The target is Hypoxic response protein 1 from Nitrososphaerota.

Target sequence: MGGERIIKARDVMNPFVVTVRPDDTAWTALELMMSRGIGALVVVEGNRPVGIVTERDILRSLLKKRGPEDLLLTLVRDVMSKELITCTPDTPLVDVLTKMVERNIRRVPVISNGMLEGIITERNCIRALLDLISAHRVAV

Starting nanobody, numbered sequentially along the chain: EVQLVESGGGVVQPGGSLRLSCVASRITRPPLVMAWYRQTPGNQRDWLATITNKGRARYADSVKGRFTVSRDNAKNTVYLQMNSLRPEDTALYYCRDVVNDYWGQGTLVTVSS

A model of the two together, with the target as the first chain:
């Protein structure tokens, strides 16, 4: 029996992470989410991840506003989650999936040496599993 | 193609005041959100203040009470009034069209005793 190959975060992550700054507007963040077809953005100061912002965060903020203002004065820092649940490129995929289920999150930033390297989504994980299933074909 | 030009930088003594201007040109409508930043050598740009086209503003804690952002939409100009200046306010000051992500070239402010 040869060793078992462990699928790692680096094997499934998207290395092209769309980011915003804490001082960007929630309007800019939402426009970027819409144009890129994504529901969350990693918030960075320079190269350092400092939070994550989702469509839900922005929508929740809008429900609390009393005036016509507005995504243009709402900053990403006002609505982002500062608690980042992350992994490393070498984290086994099963451990990433466990974090997603246990913490009720759909996205996990991949961090190495304090630097953002990629992001893993539920979609990335599903595609990786589909590729494995397809390699076994129908007989398995 | 929007062009932002800052002016009004210079040398002042501690406790002094200075007013910076940022003129937007090559625009079809006033920018929706404008902001001021500053940068010291070896550091990232620090956000200072943001102002909407309706004149509502937000400030970083480091400058609240000393700096005031305002704008004149008829002149497509945004201002930063800086009072009670300190040596640590010495920096290159930039304006930004936040929604469209355009930056000016910066204007230097030096506060020296």

The structures and the effect of each sequence change were inferred from a prediction model, not measured.

## Round 1: R58G

With R58G in CDR2, the nanobody was predicted to bind more weakly than the starting design, which remained the baseline. R58 had done two jobs, lying against the target's L73 and L75 and forming a salt bridge with its D78. Glycine has no side chain for either task, and the model could not place the variant with confidence.

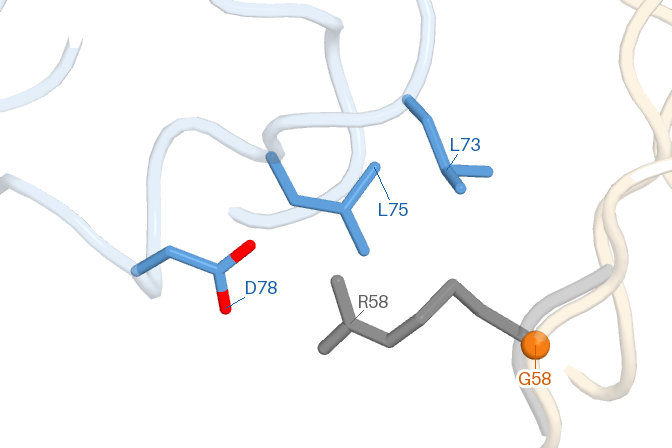
R58G laid onto the earlier pose near L73, L75 and D78, with the old side chain gray, the new residue orange and target residues blue. The close-ups each come from a single predicted structure, whose polar contacts are dashed; only those that persist from model to model count as bonds in the text.

## Round 2: V33I and K54S

The pair V33I and K54S scored below the baseline and was dropped. In CDR1, V33 had rested on the target's T25 and L72, while K54 in CDR2 only grazed its E69. Isoleucine may have crowded a snug contact, or serine may have given up a useful attraction to the glutamate. With two substitutions and no reliable pose, these explanations could not be separated.

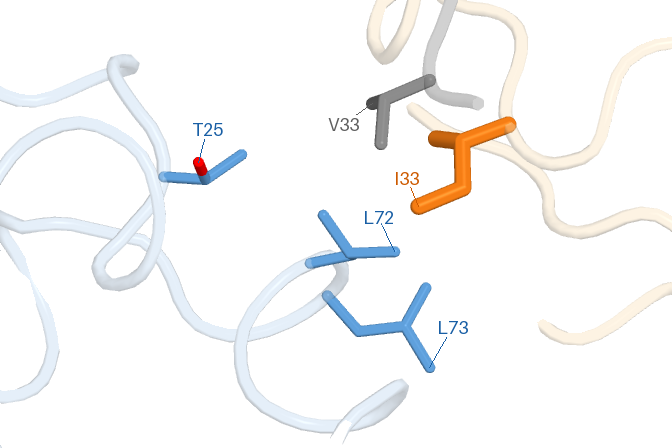
V33I with the target's T25, L72 and L73.

## Round 3: R96I

R96I, in CDR3, made binding far less likely, by the model. The arginine had formed salt bridges with D23 and D24, adjacent aspartates in a target loop, despite lying near the target's positively charged R21. Isoleucine removed that possible repulsion but offered the carboxylates nothing, and no convincing complex emerged. The attraction apparently outweighed the cost of the neighboring like charge.

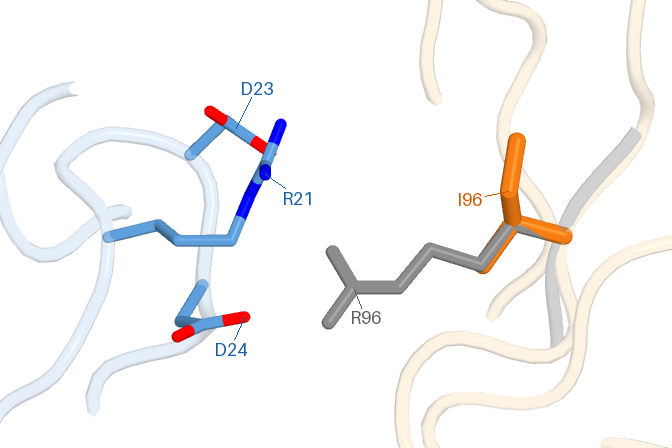
R96I laid onto the earlier pose beside the target's R21, D23 and D24.

## Round 4: R58K and V98L

Together, R58K and V98L gave a design predicted to bind more weakly than the baseline. Lysine kept the charge that had paired with the target's D78, though in a smaller group than arginine's flat guanidinium. Leucine enlarged a CDR3 side chain that had just brushed the target's D23, D24, T25 and T28. The pose was uncertain, and either substitution could have been responsible.

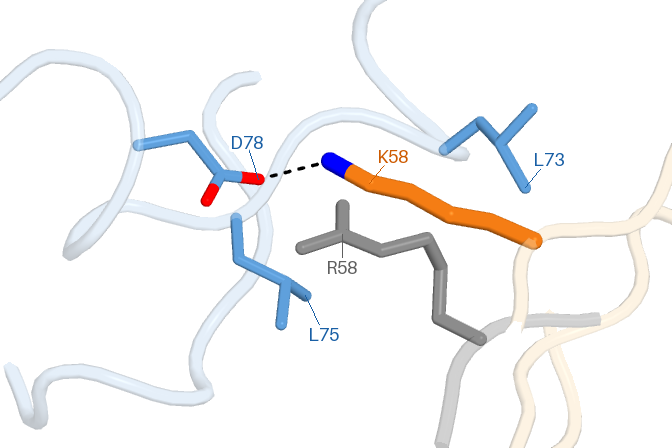
R58K with the target's L73, L75 and D78.

## Round 5: A57S and V98T

A57S with V98T scored above the starting design, and both were carried into a new baseline. In CDR2, S57 made only glancing contact with the target's L73, as the alanine had. T98 still brushed the target's T28 but no longer reached D23, D24 or T25.

Each substitution added a hydroxyl with little change in size, which might suit partly exposed positions at the rim. The contacts of these two residues did not explain the gain, however, and neither could be credited alone.

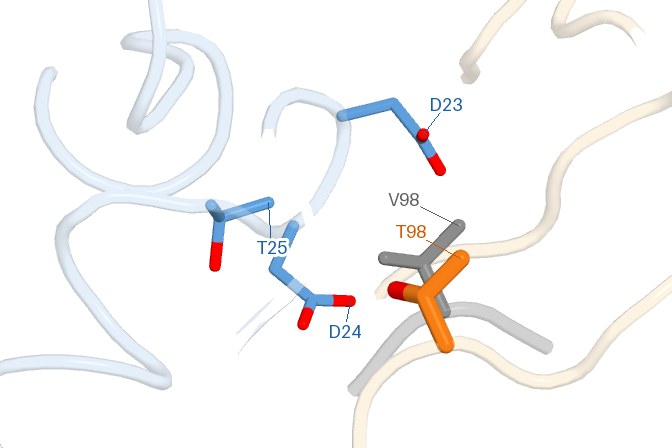
V98T with the target's D23, D24 and T25.

## Round 6: T98Y

The model judged T98Y far less likely to bind than the new baseline. Threonine had sat at the edge of the target's helical T28, and with tyrosine there was no dependable pose. A large aromatic ring may not fit here, as if the light contact reflected little more than the room available.

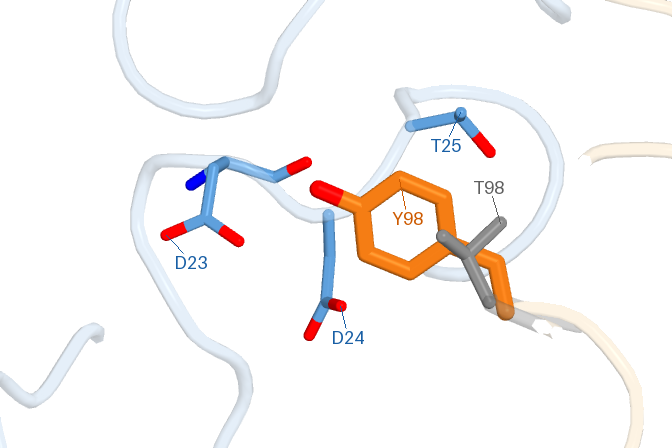
T98Y laid onto the earlier pose near the target's D23, D24 and T25.

## Round 7: R96P

R96P scored far below the baseline. The salt bridges to the target's D23 and D24 disappeared, and proline made no consistent contact in their place. The nanobody's framework Y37 also lost its hydrogen bond and packing with D23.

In CDR2, T52 gained a hydrogen bond to the target's E69 and R56 came to rest against the same residue, but these did not compensate. The pattern suggested that the nanobody had shifted once its hold on the acidic loop was gone, perhaps also because proline constrained the backbone.

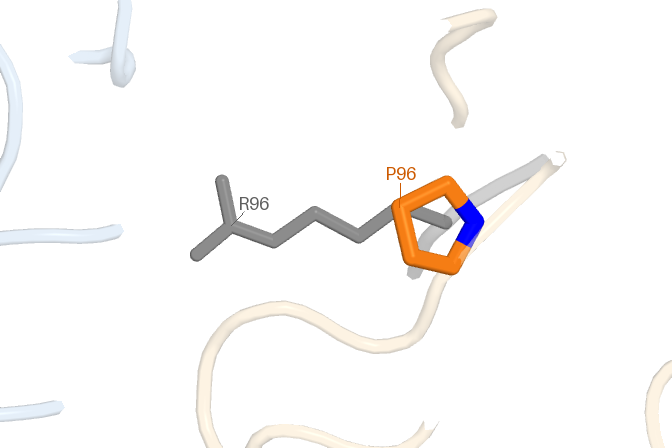
R96P, with the old binder laid onto the new pose and no target residue close enough to be drawn.

## Round 8: S57D and R58T

Combining S57D and R58T led to much weaker predicted binding. In this baseline, R58 hydrogen bonded to the backbone of the target's L73, besides contacting L73 and L75 and pairing with D78. Threonine is short and uncharged, while aspartate at 57 added a negative charge facing an already acidic target. Both were plausible liabilities, but the pair gave no trustworthy pose to distinguish them.

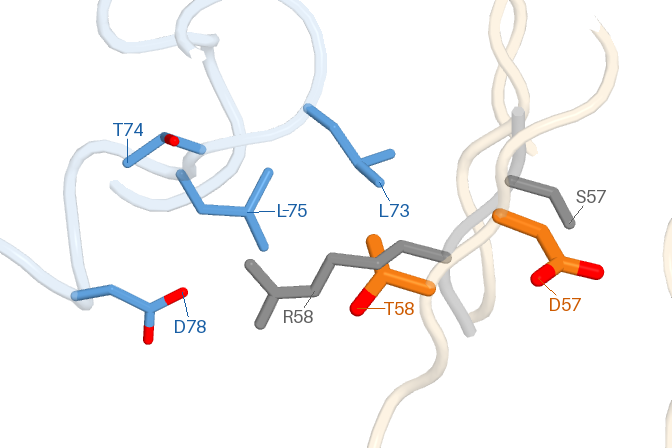
R58T and S57D with the target's L73, T74, L75 and D78.

## Round 9: R58K

On its own, R58K was predicted to bind more weakly than the baseline. Lysine preserved the salt bridge with the target's D78 and the packing against L73, but lost the L75 contact and the hydrogen bond to the L73 backbone. Charge was therefore probably only part of the requirement. Arginine's broad guanidinium can donate hydrogen bonds in several directions while lying against a nonpolar surface, which a single amino group does less well.

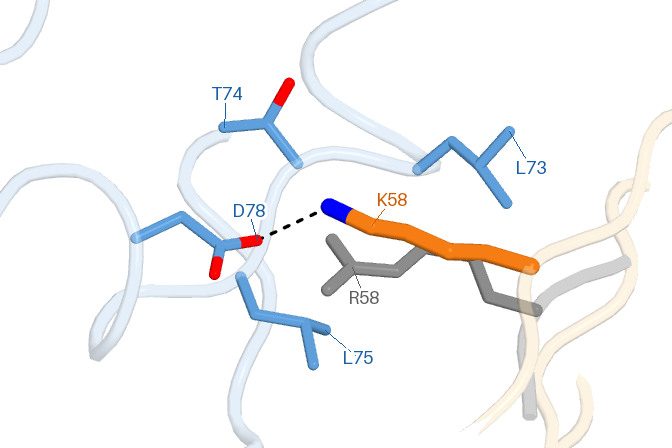
R58K beside the target's L73, T74, L75 and D78.

## Round 10: R58N

Binding became much less likely, by the model, with R58N. Asparagine can donate hydrogen bonds, but it is neutral and probably too short to span from the target's L73 and L75 to D78 as arginine had. The variant had no well-defined position on the target.

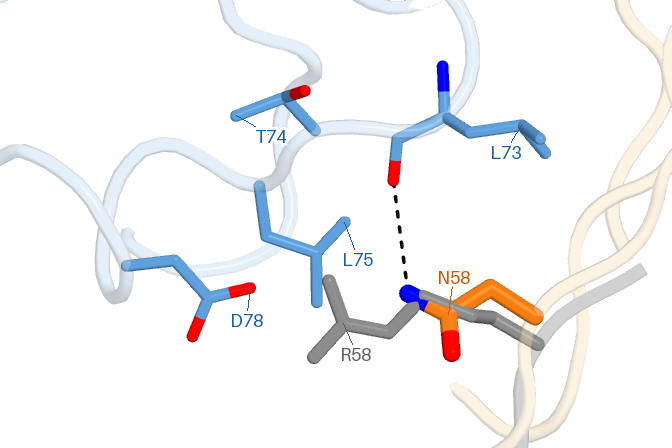
R58N with the target's L73, T74, L75 and D78.

## Round 11: R58G

R58G, now in the design carrying S57 and T98, scored far below that baseline. Removing the side chain took away the means of pairing with the target's D78 and covering its L73 and L75, and the pose was again unresolved. The two hydroxyl substitutions evidently could not make up for the arginine.

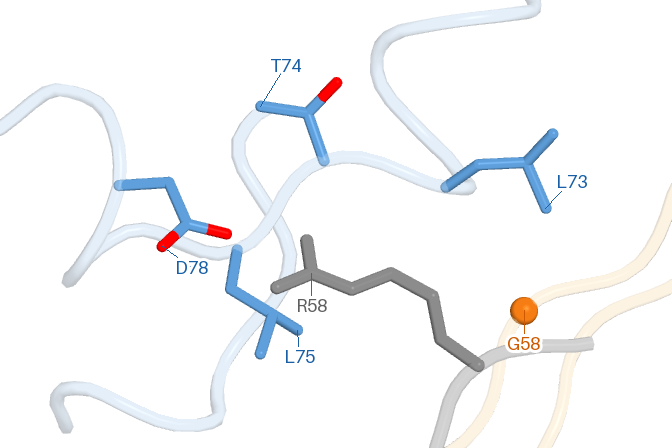
R58G beside the target's L73, T74, L75 and D78.

## Round 12: R96K

The R96K variant was predicted to bind more weakly than the baseline. Lysine kept the salt bridge to the target's D24 and was no longer close to R21, but it lost D23. The penalty was milder than with isoleucine or proline, suggesting that a positive charge did part of the job and that arginine's ability to engage both aspartates did the rest.

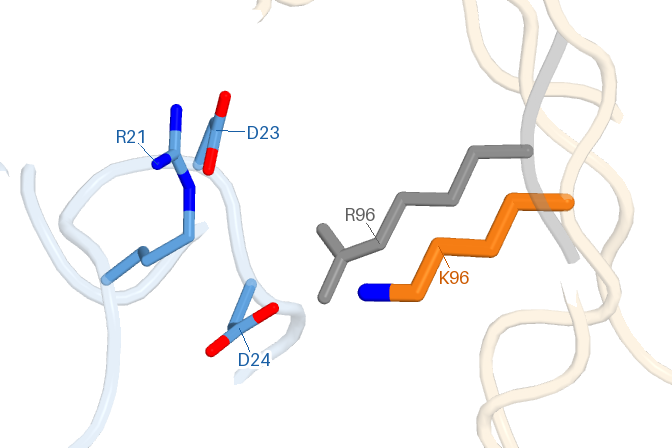
R96K with the target's R21, D23 and D24.

## Round 13: R96G

R96G fell far below the baseline, and the model found no reliable placement for it. Glycine left nothing to pair with the target's D23 and D24. Since a branched side chain, a rigid ring and no side chain at all had each fared poorly, the missing charge was the simplest shared explanation.

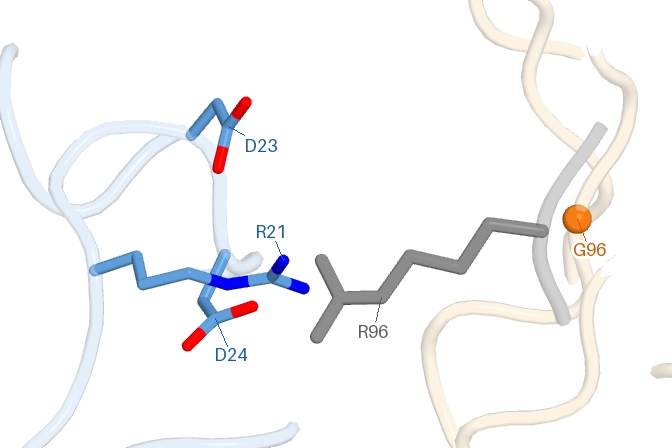
R96G with the target's R21, D23 and D24.

## Round 14: R58Y

Predicted binding was much weaker with R58Y. In principle, tyrosine could cover the target's L73 and L75 and donate a hydrogen bond, but it could not replace the salt bridge to D78, and its ring is less adaptable than arginine's chain. No confident complex was obtained, suggesting that bulk and hydrophobic surface were not enough.

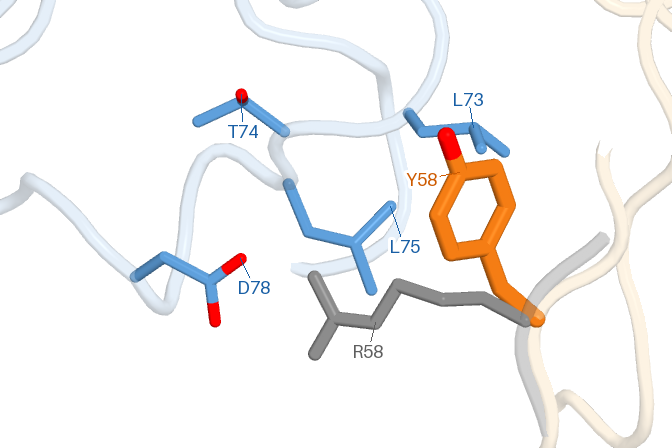
R58Y laid onto the earlier pose near the target's L73, T74, L75 and D78.

## Round 15: V99T

V99T, in CDR3, was predicted to bind more tightly and joined the baseline. Both valine and threonine only skimmed T28 and E31 on a target helix, so the contacts offered no clear explanation. Exchanging a methyl for a hydroxyl preserves the branched shape and may better suit such polar neighbors, though no new hydrogen bond was seen.

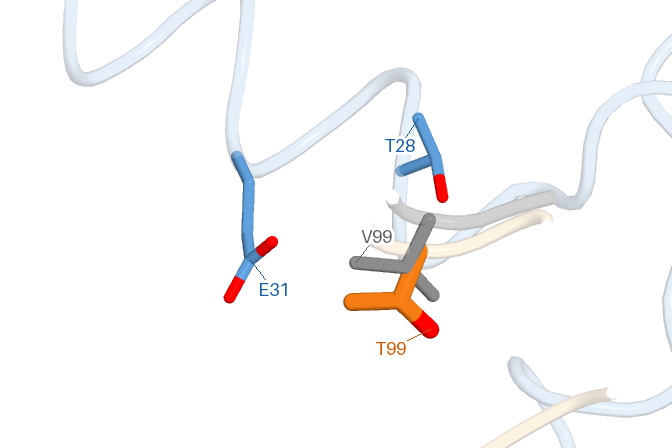
V99T with the target's T28 and E31.

## Round 16: R58W and R96K

The design with R58W and R96K was far less likely to bind, by the model, than the updated baseline. Tryptophan put a bulky neutral ring where R58 had engaged the target's L73 backbone, L75 and D78. Lysine at 96 had already lost the target's D23 when tried alone. The two probably compromised both charged anchors, but the pose was uncertain and tryptophan's share was not isolated.

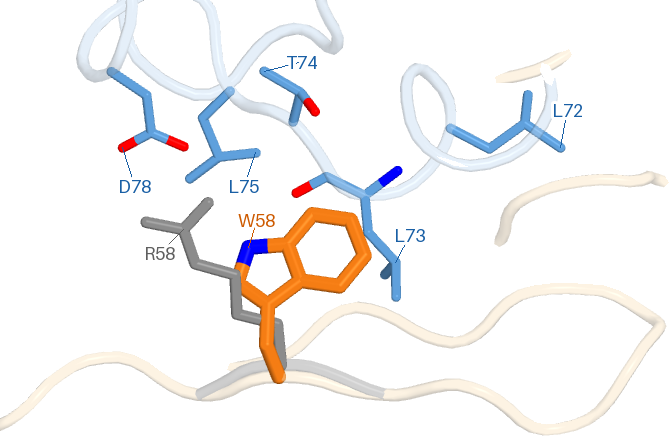
R58W laid onto the earlier pose near the target's L72, L73, T74, L75 and D78.

## Round 17: T50I

With T50I in CDR2, the nanobody scored above the baseline, and the substitution was kept. Both side chains lay against the target's L73, but isoleucine offers a larger, entirely nonpolar surface, plausibly a better partner for leucine.

Elsewhere, the nanobody's Q44 lost a hydrogen bond to the backbone of the target's E45, and its R56 was no longer near the target's R66. Relief of that like-charge approach may also have contributed.

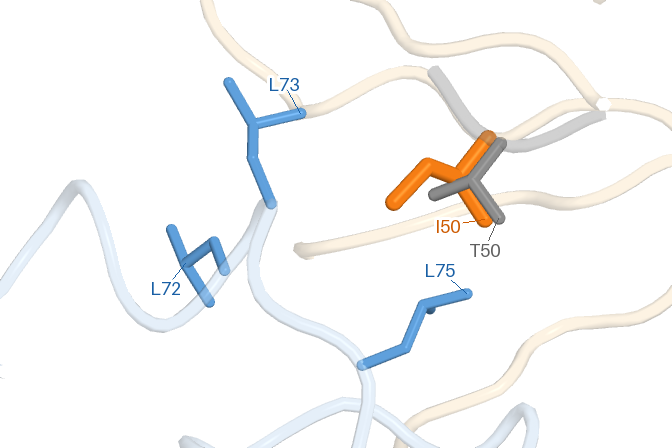
T50I with the target's L72, L73 and L75.

## The final design

The best design carried T50I, A57S, V98T and V99T. It scored far above the start, although its predicted interface was only moderately confident.

Final sequence: EVQLVESGGGVVQPGGSLRLSCVASRITRPPLVMAWYRQTPGNQRDWLAIITNKGRSRYADSVKGRFTVSRDNAKNTVYLQMNSLRPEDTALYYCRDTTNDYWGQGTLVTVSS

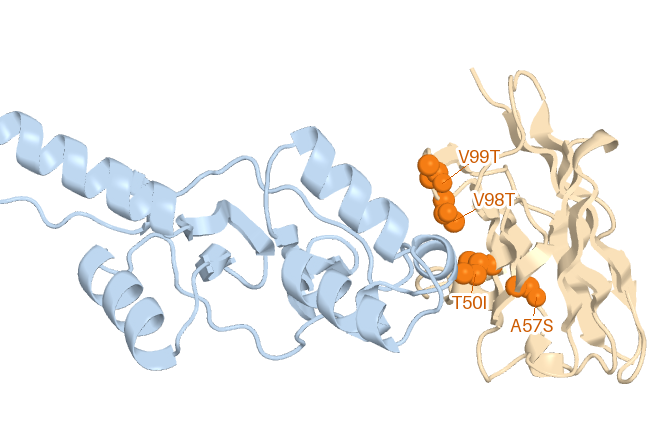
The final complex, with the target pale blue, the binder pale orange and the side chains that differ from the start as orange spheres.

## What this target wants

The predictions favored two arginine anchors on the nanobody. R96 paired with the target's D23 and D24, while R58 combined a salt bridge to D78 with a hydrogen bond to the L73 backbone and packing on L75. Lysine reproduced only part of either role, and every design with an uncharged replacement lost ground.

Between these anchors, the target's L72, L73 and L75 were covered by the nanobody's V33, W47, I50 and T52, with isoleucine preferred over threonine at 50. The nanobody's Y37 hydrogen bonded to D23, and its K54 and R56 paired with the target's E69 and D70 in the final model, though none of these three was tested alone.

At the rim, the predictions favored small polar side chains: threonine at 99 and, as a pair, serine at 57 with threonine at 98. They argued against a large aromatic at 98 and, most consistently, against giving up either arginine anchor.